Side-chain swaps in a minibinder against cellulose synthase

The target was cellulose synthase from Alphaproteobacteria, possibly a single domain of it.

Target sequence: MEGLAAALSQVAGDEQALRILAGAGSAIAREHAIPASNSLAELKAAMNEGLQSLDWGQVDIYEAEKALEFVVVGYPYFDGVEAQTAFAAILEALLEGWLTQQAARPGLAMRLAERGSGSYPPLVFRYERSGL

Starting binder sequence: SSEKPDIDIDALLKKIKKNAKESFFLIILIHLYKMFKEIPDEKNKEILKAVLKVFVEEKKDFSKDVKEVVIEILKELAEKNPEFKELYEEFKKS

The predicted pose of the binder on its target:
Amino acid sequence: MEGLAAALSQVAGDEQALRILAGAGSAIAREHAIPASNSLAELKAAMNEGLQSLDWGQVDIYEAEKALEFVVVGYPYFDGVEAQTAFAAILEALLEGWLTQQAARPGLAMRLAERGSGSYPPLVFRYERSGL
Amino acid sequence: SSEKPDIDIDALLKKIKKNAKESFFLIILIHLYKMFKEIPDEKNKEILKAVLKVFVEEKKDFSKDVKEVVIEILKELAEKNPEFKELYEEFKKS
């Protein structure tokens, strides 16, 4: 099954495949909205309930000076770079969709900030001003 | 909508909790299926077909719950689109 992301990229092209994957993540966020949260602890709990229902691991939230960092561990491991990239793209859009529902602030965007080194690194997403 | 949706994502999430990789791949399939239903152009059809071929070729690697979702998608597609009939029949054989 890890060849599915490669098949998508082969038929649609790399850029279109990523847009499709982001669309899938955003659609999940809309169809499975999380409740309004009054704290980062409540937001973390709500996001983790959604991720746990998919067995997509768990998220921790950290405050940085001008951003929130979302660290995901225990996500499904993929050997192929294309499948890893596809999963990260879906997860990025899902987390962003959930946050947009909470804050409704223009100019903030979620982006994958780093993928750690090693065989099973955490995925780090940063929610911050998009450069506008 | 007053019409019953083809696939319920909520029900899917409950069924496939035991296999994170299956949920990931099925979410992609369902999204592509919805894209084709909304905009049934040749590009969306070829994308959906390419992904469905992977599901057919690797059918033995999937749980019963995933196979049930895939066969319902193929059945509906084959009713209106003859090009999916071969994939549907191939998926049904085992």

All structures and binding effects described here were predicted by computation, and none was measured.

(1) The first step applied F25L/V54G to the starting binder, which served as the reference, or best design so far. Binder F25, in helix 2, lay against target M1, E2, L4 and F78, and binder V54, in helix 3, against target M1 and L4. The predicted effect was unfavorable, and the reference stood. The leucine kept only target M1 and F78, while the glycine merely grazed target G3. Both swaps withdrew nonpolar surface from target L4, a plausible source of the loss.

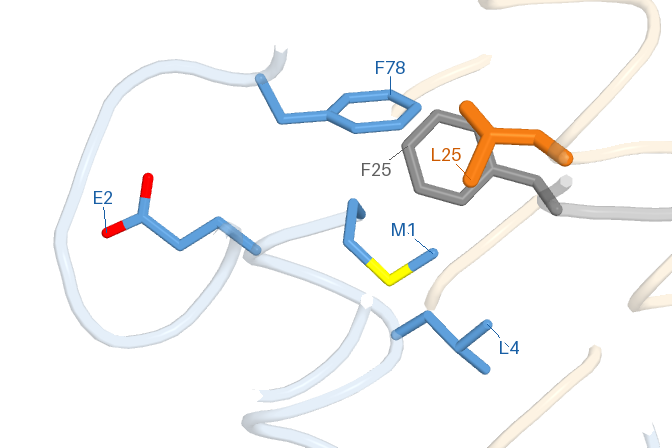
F25L beside target M1, E2, L4 and F78, with the old side chain gray, the new one orange and target residues blue. Each close-up shows one of several predicted models, with close polar atoms joined by dashes; the text counts only contacts that most of the models share.

(2) F25Y/E46M changed the same phenylalanine along with binder E46, a helix 3 residue that only brushed target V11. With these swaps, the binder was predicted to bind about as before, and neither was kept. The tyrosine retained target M1, L4 and F78 and hydrogen-bonded to the backbone of target M1 and E2, while the methionine settled against target V11. The added contacts brought no net benefit, perhaps because polar groups give up bonds to water when they bind.

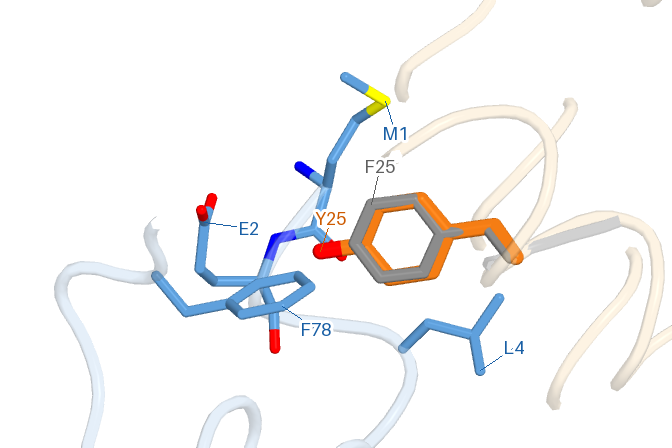
F25Y with target M1, E2, L4 and F78.

(3) F24W/F25Y/V51I enlarged binder F25 and two other nonpolar residues. Binder F24 sat among target W56, F78, A86, F87 and I90, and binder V51 touched target L4. The computed verdict was neutral, leaving the reference unchanged. The tryptophan added target M1, L4 and P76, the isoleucine added target A7 and L8, and the tyrosine bonded to the target M1 backbone but left F78. Binder A20 lost its backbone hydrogen bond to target W56, so the extra bulk may have traded one interaction for another.

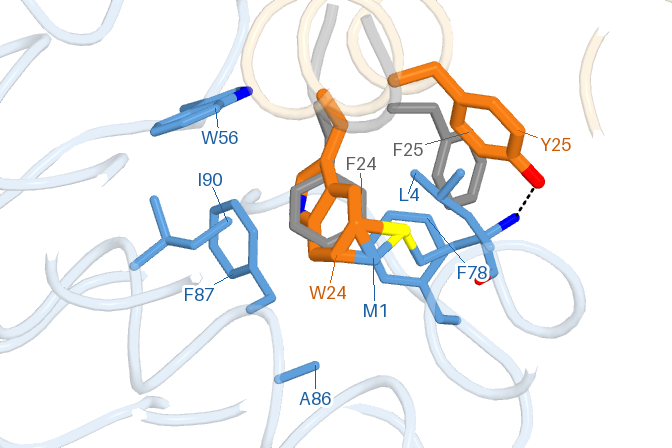
F24W/F25Y with target M1, L4, W56, F78, A86, F87 and I90.

(4) F24Y/F25L altered the neighboring binder phenylalanines that both touched target F78. The pair was unfavorable in the prediction and was dropped. The tyrosine exchanged target A86 for M1, the leucine held only target M1 and L4, and binder L32, I47 and V54 each lost a contact. F25L had now appeared in two weaker designs, suggesting that position 25 preferred a ring, although it was never tested alone.

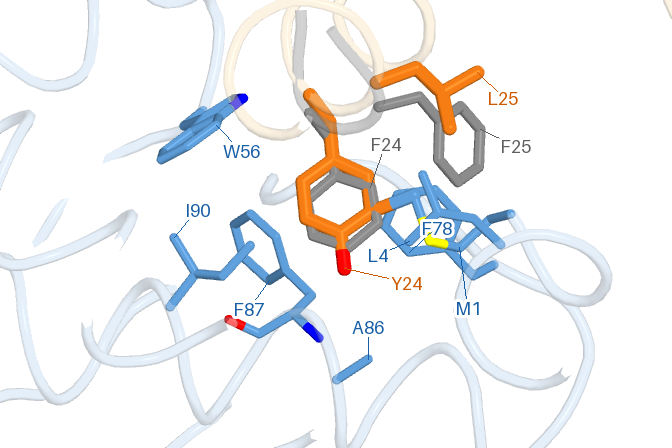
F24Y/F25L with target M1, L4, W56, F78, A86, F87 and I90.

(5) D8T/F25H combined a swap at binder D8, a loop residue without steady target contact, with another at the ring facing target M1, E2, L4 and F78. This variant was predicted to bind more tightly and became the reference. The histidine touched target M1 and L4 and hydrogen-bonded to the M1 backbone. The threonine only skimmed target E31, but binder I9 now met target I28 and formed a backbone hydrogen bond with E31. Since tyrosine at 25 had bonded to target M1 without a gain, removing a negative charge near target E31 may have mattered as much as the histidine.

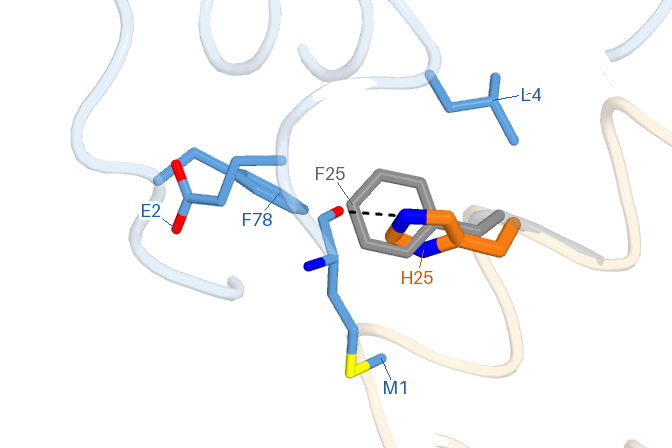
F25H with target M1, E2, L4 and F78.

(6) L13F/F24Y/H31Y came next. Binder L13, in helix 1, touched target L54, and binder F24 touched target F78, A86, F87 and I90. Binder H31 lay along target I20, G23 and A24, bonding to the A24 backbone. The modelled verdict was a gain, and all three swaps were carried forward. Binder F13 spread across target I28, H32, G50, S53 and L54, and binder Y24 exchanged target A86 for L4. Binder Y31 gave up the hydrogen bond but reached target A27. Broader aromatic coverage probably helped, as glycine and alanine leave room for a ring to lie flat on a helix, but no single swap could be credited.

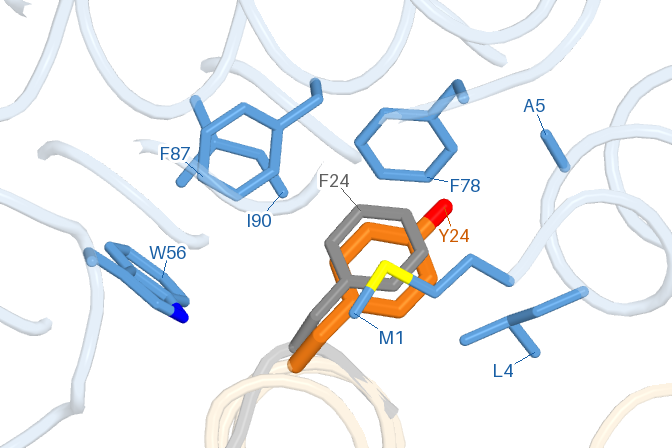
F24Y with target M1, L4, A5, W56, F78, F87 and I90.

(7) F13I/A20Y/Y31L replaced the new rings at binder positions 13 and 31, together with binder A20, which touched target D55 and P76 and made backbone hydrogen bonds to D55 and W56. The predicted effect was strongly unfavorable, and the reference remained. The isoleucine lost target I28 and G50, and the leucine retained only target A24. The tyrosine reached target F78 but lost the bond to W56. Branched side chains apparently covered the target less well than rings, and bulk at position 20 may have added to the cost.

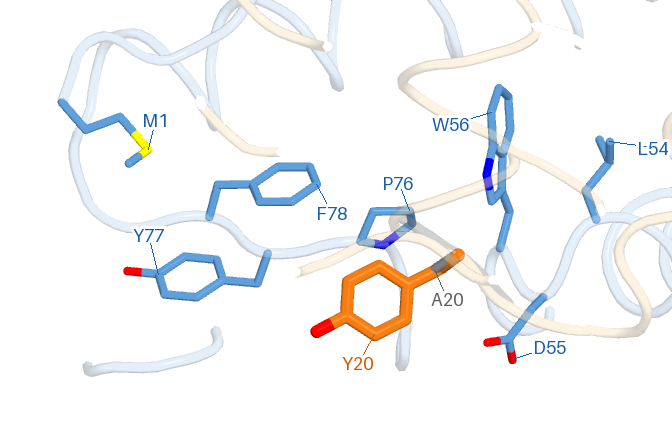
A20Y with target M1, L54, D55, W56, P76, Y77 and F78.

(8) D10A/S23I removed two polar binder side chains. Binder D10 lay against target E31, with a backbone hydrogen bond to it and another bond to target H32. Binder S23 touched target L54 and bonded to its backbone. Predicted binding stayed about the same, and the variant was set aside. The alanine made only glancing contact, while the isoleucine met target L54 and W56. Binder F13, Y24 and I27 each lost a contact, so gains and losses may have cancelled.

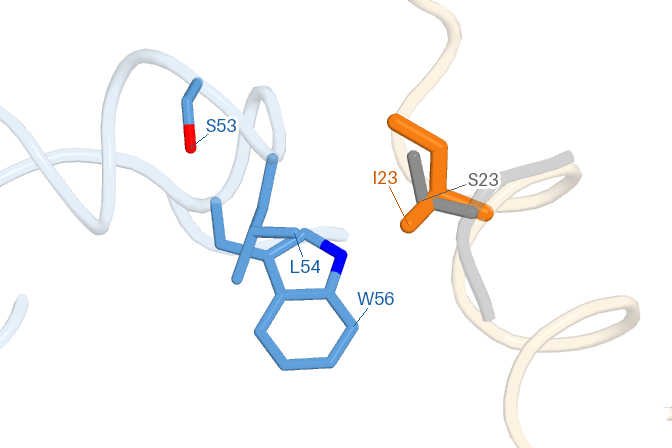
S23I with target S53, L54 and W56.

(9) L32F/I47N changed two binder residues that touched target I20, with binder I47 also covering target V11 and A12. The computed verdict was a large loss, so neither swap was retained. The phenylalanine added target L8, but the asparagine touched only L8, and the distant binder I9 lost its hold on target A27, I28 and E31. An amide was probably a poor match for this nonpolar patch, though the larger ring could also have shifted the binder.

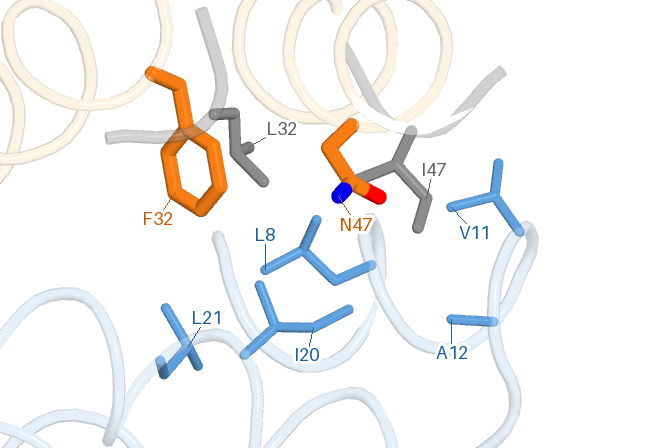
I47N/L32F with target L8, V11, A12, I20 and L21.

(10) I9H/F13T/I16L/A20H ran from helix 1 to helix 2. Binder I9 touched target A27, I28 and E31, and binder F13 spanned the patch from target I28 to L54. Binder I16 had no steady contact, and binder A20 sat by target D55, W56 and P76. The set was predicted to be unfavorable and was discarded. Binder H9 and L16 made no lasting contact and T13 only grazed target H32, whereas H20 kept the alanine's contacts and added a bond to the target D55 backbone. The loss of nonpolar contact from helix 1 was the likeliest cause.

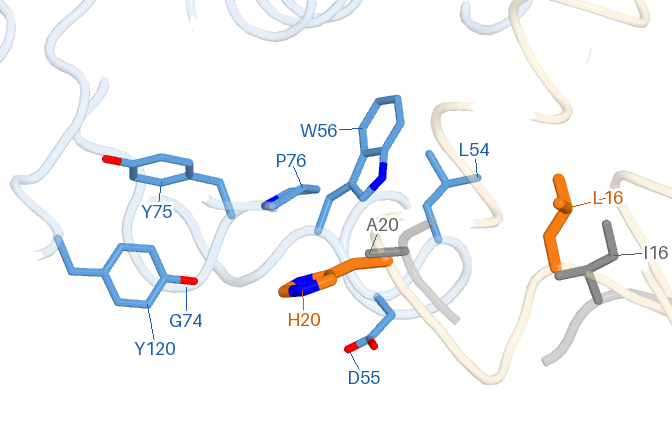
A20H/I16L with target L54, D55, W56, G74, Y75, P76 and Y120.

(11) D10A/N19S/E57S/E79K revisited binder D10, beside target E31 and H32. Binder N19 lightly touched target L54 and D55, while binder E57 and E79 had no steady contact. With these swaps, the binder was expected to bind more tightly, and it became the reference. The alanine lost the bond to target H32 but kept its contact and backbone bond with E31, and binder K18 gained a bond to the target S53 backbone. The other swapped residues made little or no contact, so contacts explained the gain poorly. Shedding three acidic groups may have suited an acidic target, although D10A had brought no gain alongside S23I.

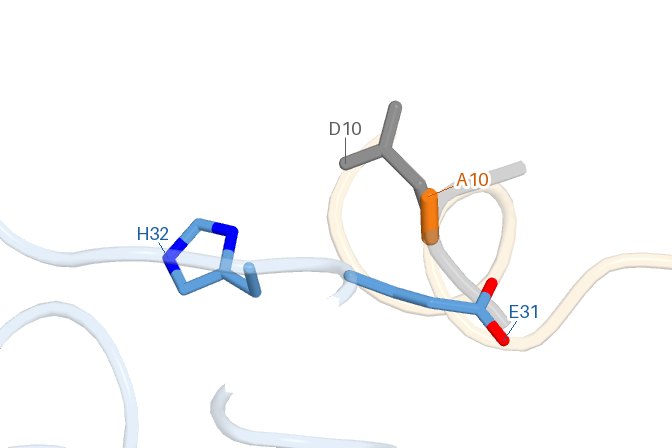
D10A with target E31 and H32.

(12) A20G/S23D/K43L/E46Y altered binder A20, by target D55, W56 and P76, and binder S23, against target L54. Binder K43 and E46 only brushed target Q16 and V11, respectively. The modelled verdict was a large loss, and the reference held. The tyrosine rested on target V11, but the leucine made no steady contact, and the glycine and aspartate scarcely reached the target. Binder K21 also lost its salt bridge to target E2. A flexible glycine and a negative charge near target D55 may have loosened this end of helix 2.

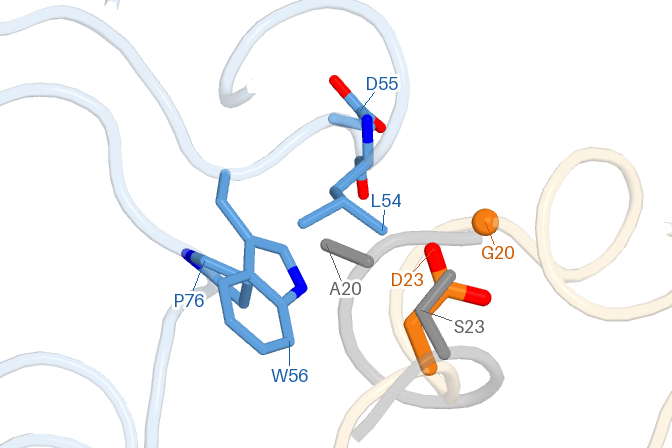
A20G/S23D with target L54, D55, W56 and P76.

(13) Y24F/Y31R/E58N replaced binder Y24, among target L4, F78, F87 and I90, and binder Y31, along target I20, G23, A24 and A27. Binder E58 had only skirted target M1, E2 and G3. The predicted effect was unfavorable, and the swaps were not kept. The phenylalanine exchanged target L4 for A86, and the asparagine made no steady contact. The arginine kept only target G23 and A24 and came close to target R30, so reduced coverage and repulsion between like charges may both have contributed.

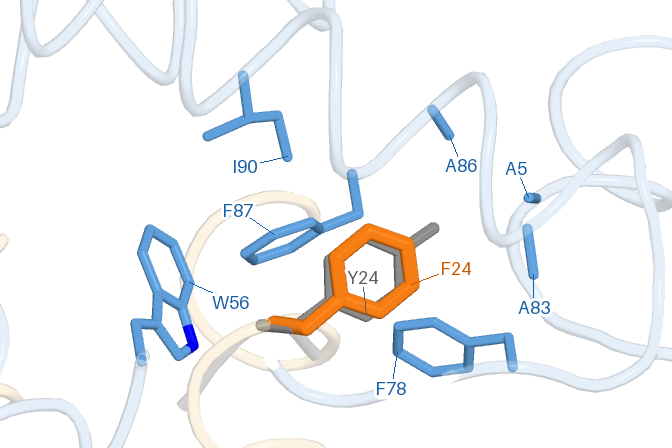
Y24F with target A5, W56, F78, A83, A86, F87 and I90.

(14) T8I/K18N/Y24T changed binder T8, at the fringe of target E31, binder K18, bonded to the target S53 backbone, and binder Y24 in its nonpolar pocket. This variant was predicted to bind far more loosely and was rejected. Neither binder I8 nor N18 held the target, and binder I9 and A10 lost their backbone bonds to target E31. The threonine bonded to target W56 and touched M1, F78 and F87, but left L4 and I90. It was probably too small to fill the pocket.

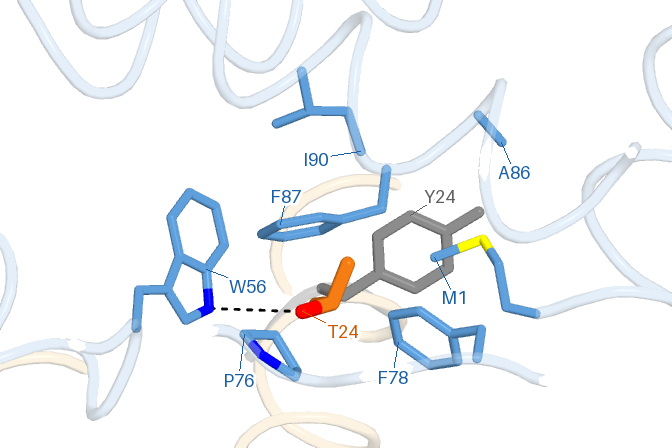
Y24T with target M1, W56, P76, F78, A86, F87 and I90.

(15) Y24F/I47Q again removed the hydroxyl from binder Y24, this time with a swap of binder I47, which covered target V11, A12 and I20. The computed verdict was a loss, and the reference was retained. The phenylalanine once more traded target L4 for A86, and the glutamine kept target V11 and A12 but lost I20. Both amides tried at position 47 had thus lost target I20, consistent with a need for a nonpolar side chain.

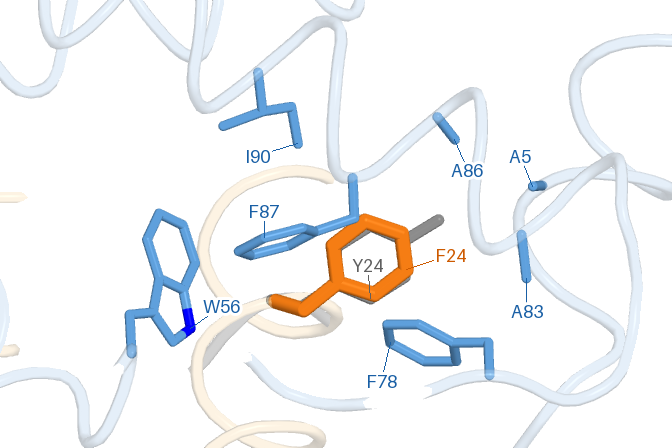
Y24F with target A5, W56, F78, A83, A86, F87 and I90.

(16) F13T/Y24M/Y31F replaced the binder rings facing target I28 and L54, the target F87 pocket, and target I20 to A27, respectively. The prediction was strongly unfavorable, and the reference stayed. The threonine held only target L54 and the methionine lost target L4, while the phenylalanine preserved the contacts of binder Y31. The loss therefore more plausibly arose at positions 13 and 24.

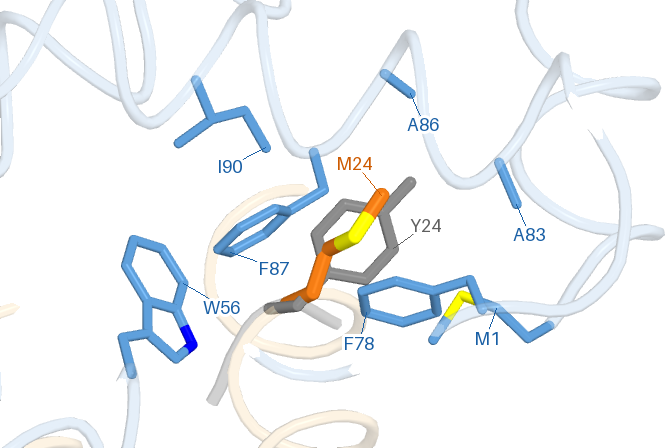
Y24M with target M1, W56, F78, A83, A86, F87 and I90.

The best design was that of step 11, carrying D8T/D10A/L13F/N19S/F24Y/F25H/H31Y/E57S/E79K. It was predicted to bind far better than the starting binder, with a confidently modelled interface.

Final binder sequence: SSEKPDITIAALFKKIKKSAKESYHLIILIYLYKMFKEIPDEKNKEILKAVLKVFVSEKKDFSKDVKEVVIEILKELAKKNPEFKELYEEFKKS

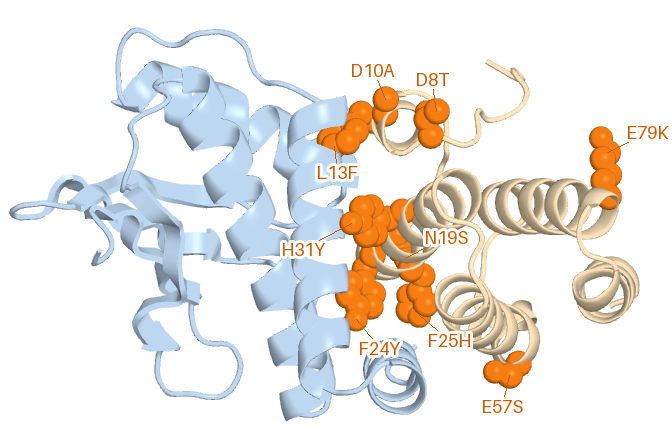
The final complex, with the target pale blue, the binder pale orange and side chains differing from the start as orange spheres.

Because swaps were always made in groups, preferences at single positions remained inferences. The predictions favored a largely nonpolar interface centered on binder helix 2. They favored an aromatic ring at binder position 24, tyrosine in the best design, among target L4, F78, F87 and I90, and histidine or another ring at 25 beside target M1 and L4. Flat rings also suited binder position 31, over target I20 to A27, and position 13, between target I28 and L54. Isoleucine suited binder position 9, against target A27 and I28, and position 47, against target V11, A12 and I20.

Around these, the best design kept nonpolar binder I27, I28, L32, V51 and V54, a small alanine at 20 beside target D55 and P76, and binder K21 and K34 paired with target E2 and E31. The predictions leaned toward uncharged residues at binder positions 8 and 10, near target E31. They disfavored designs that lost the rings at 13, 24, 25 or 31, placed polar groups at 9 or 47, replaced the alanine at 20, or brought like charges near target R30 or D55.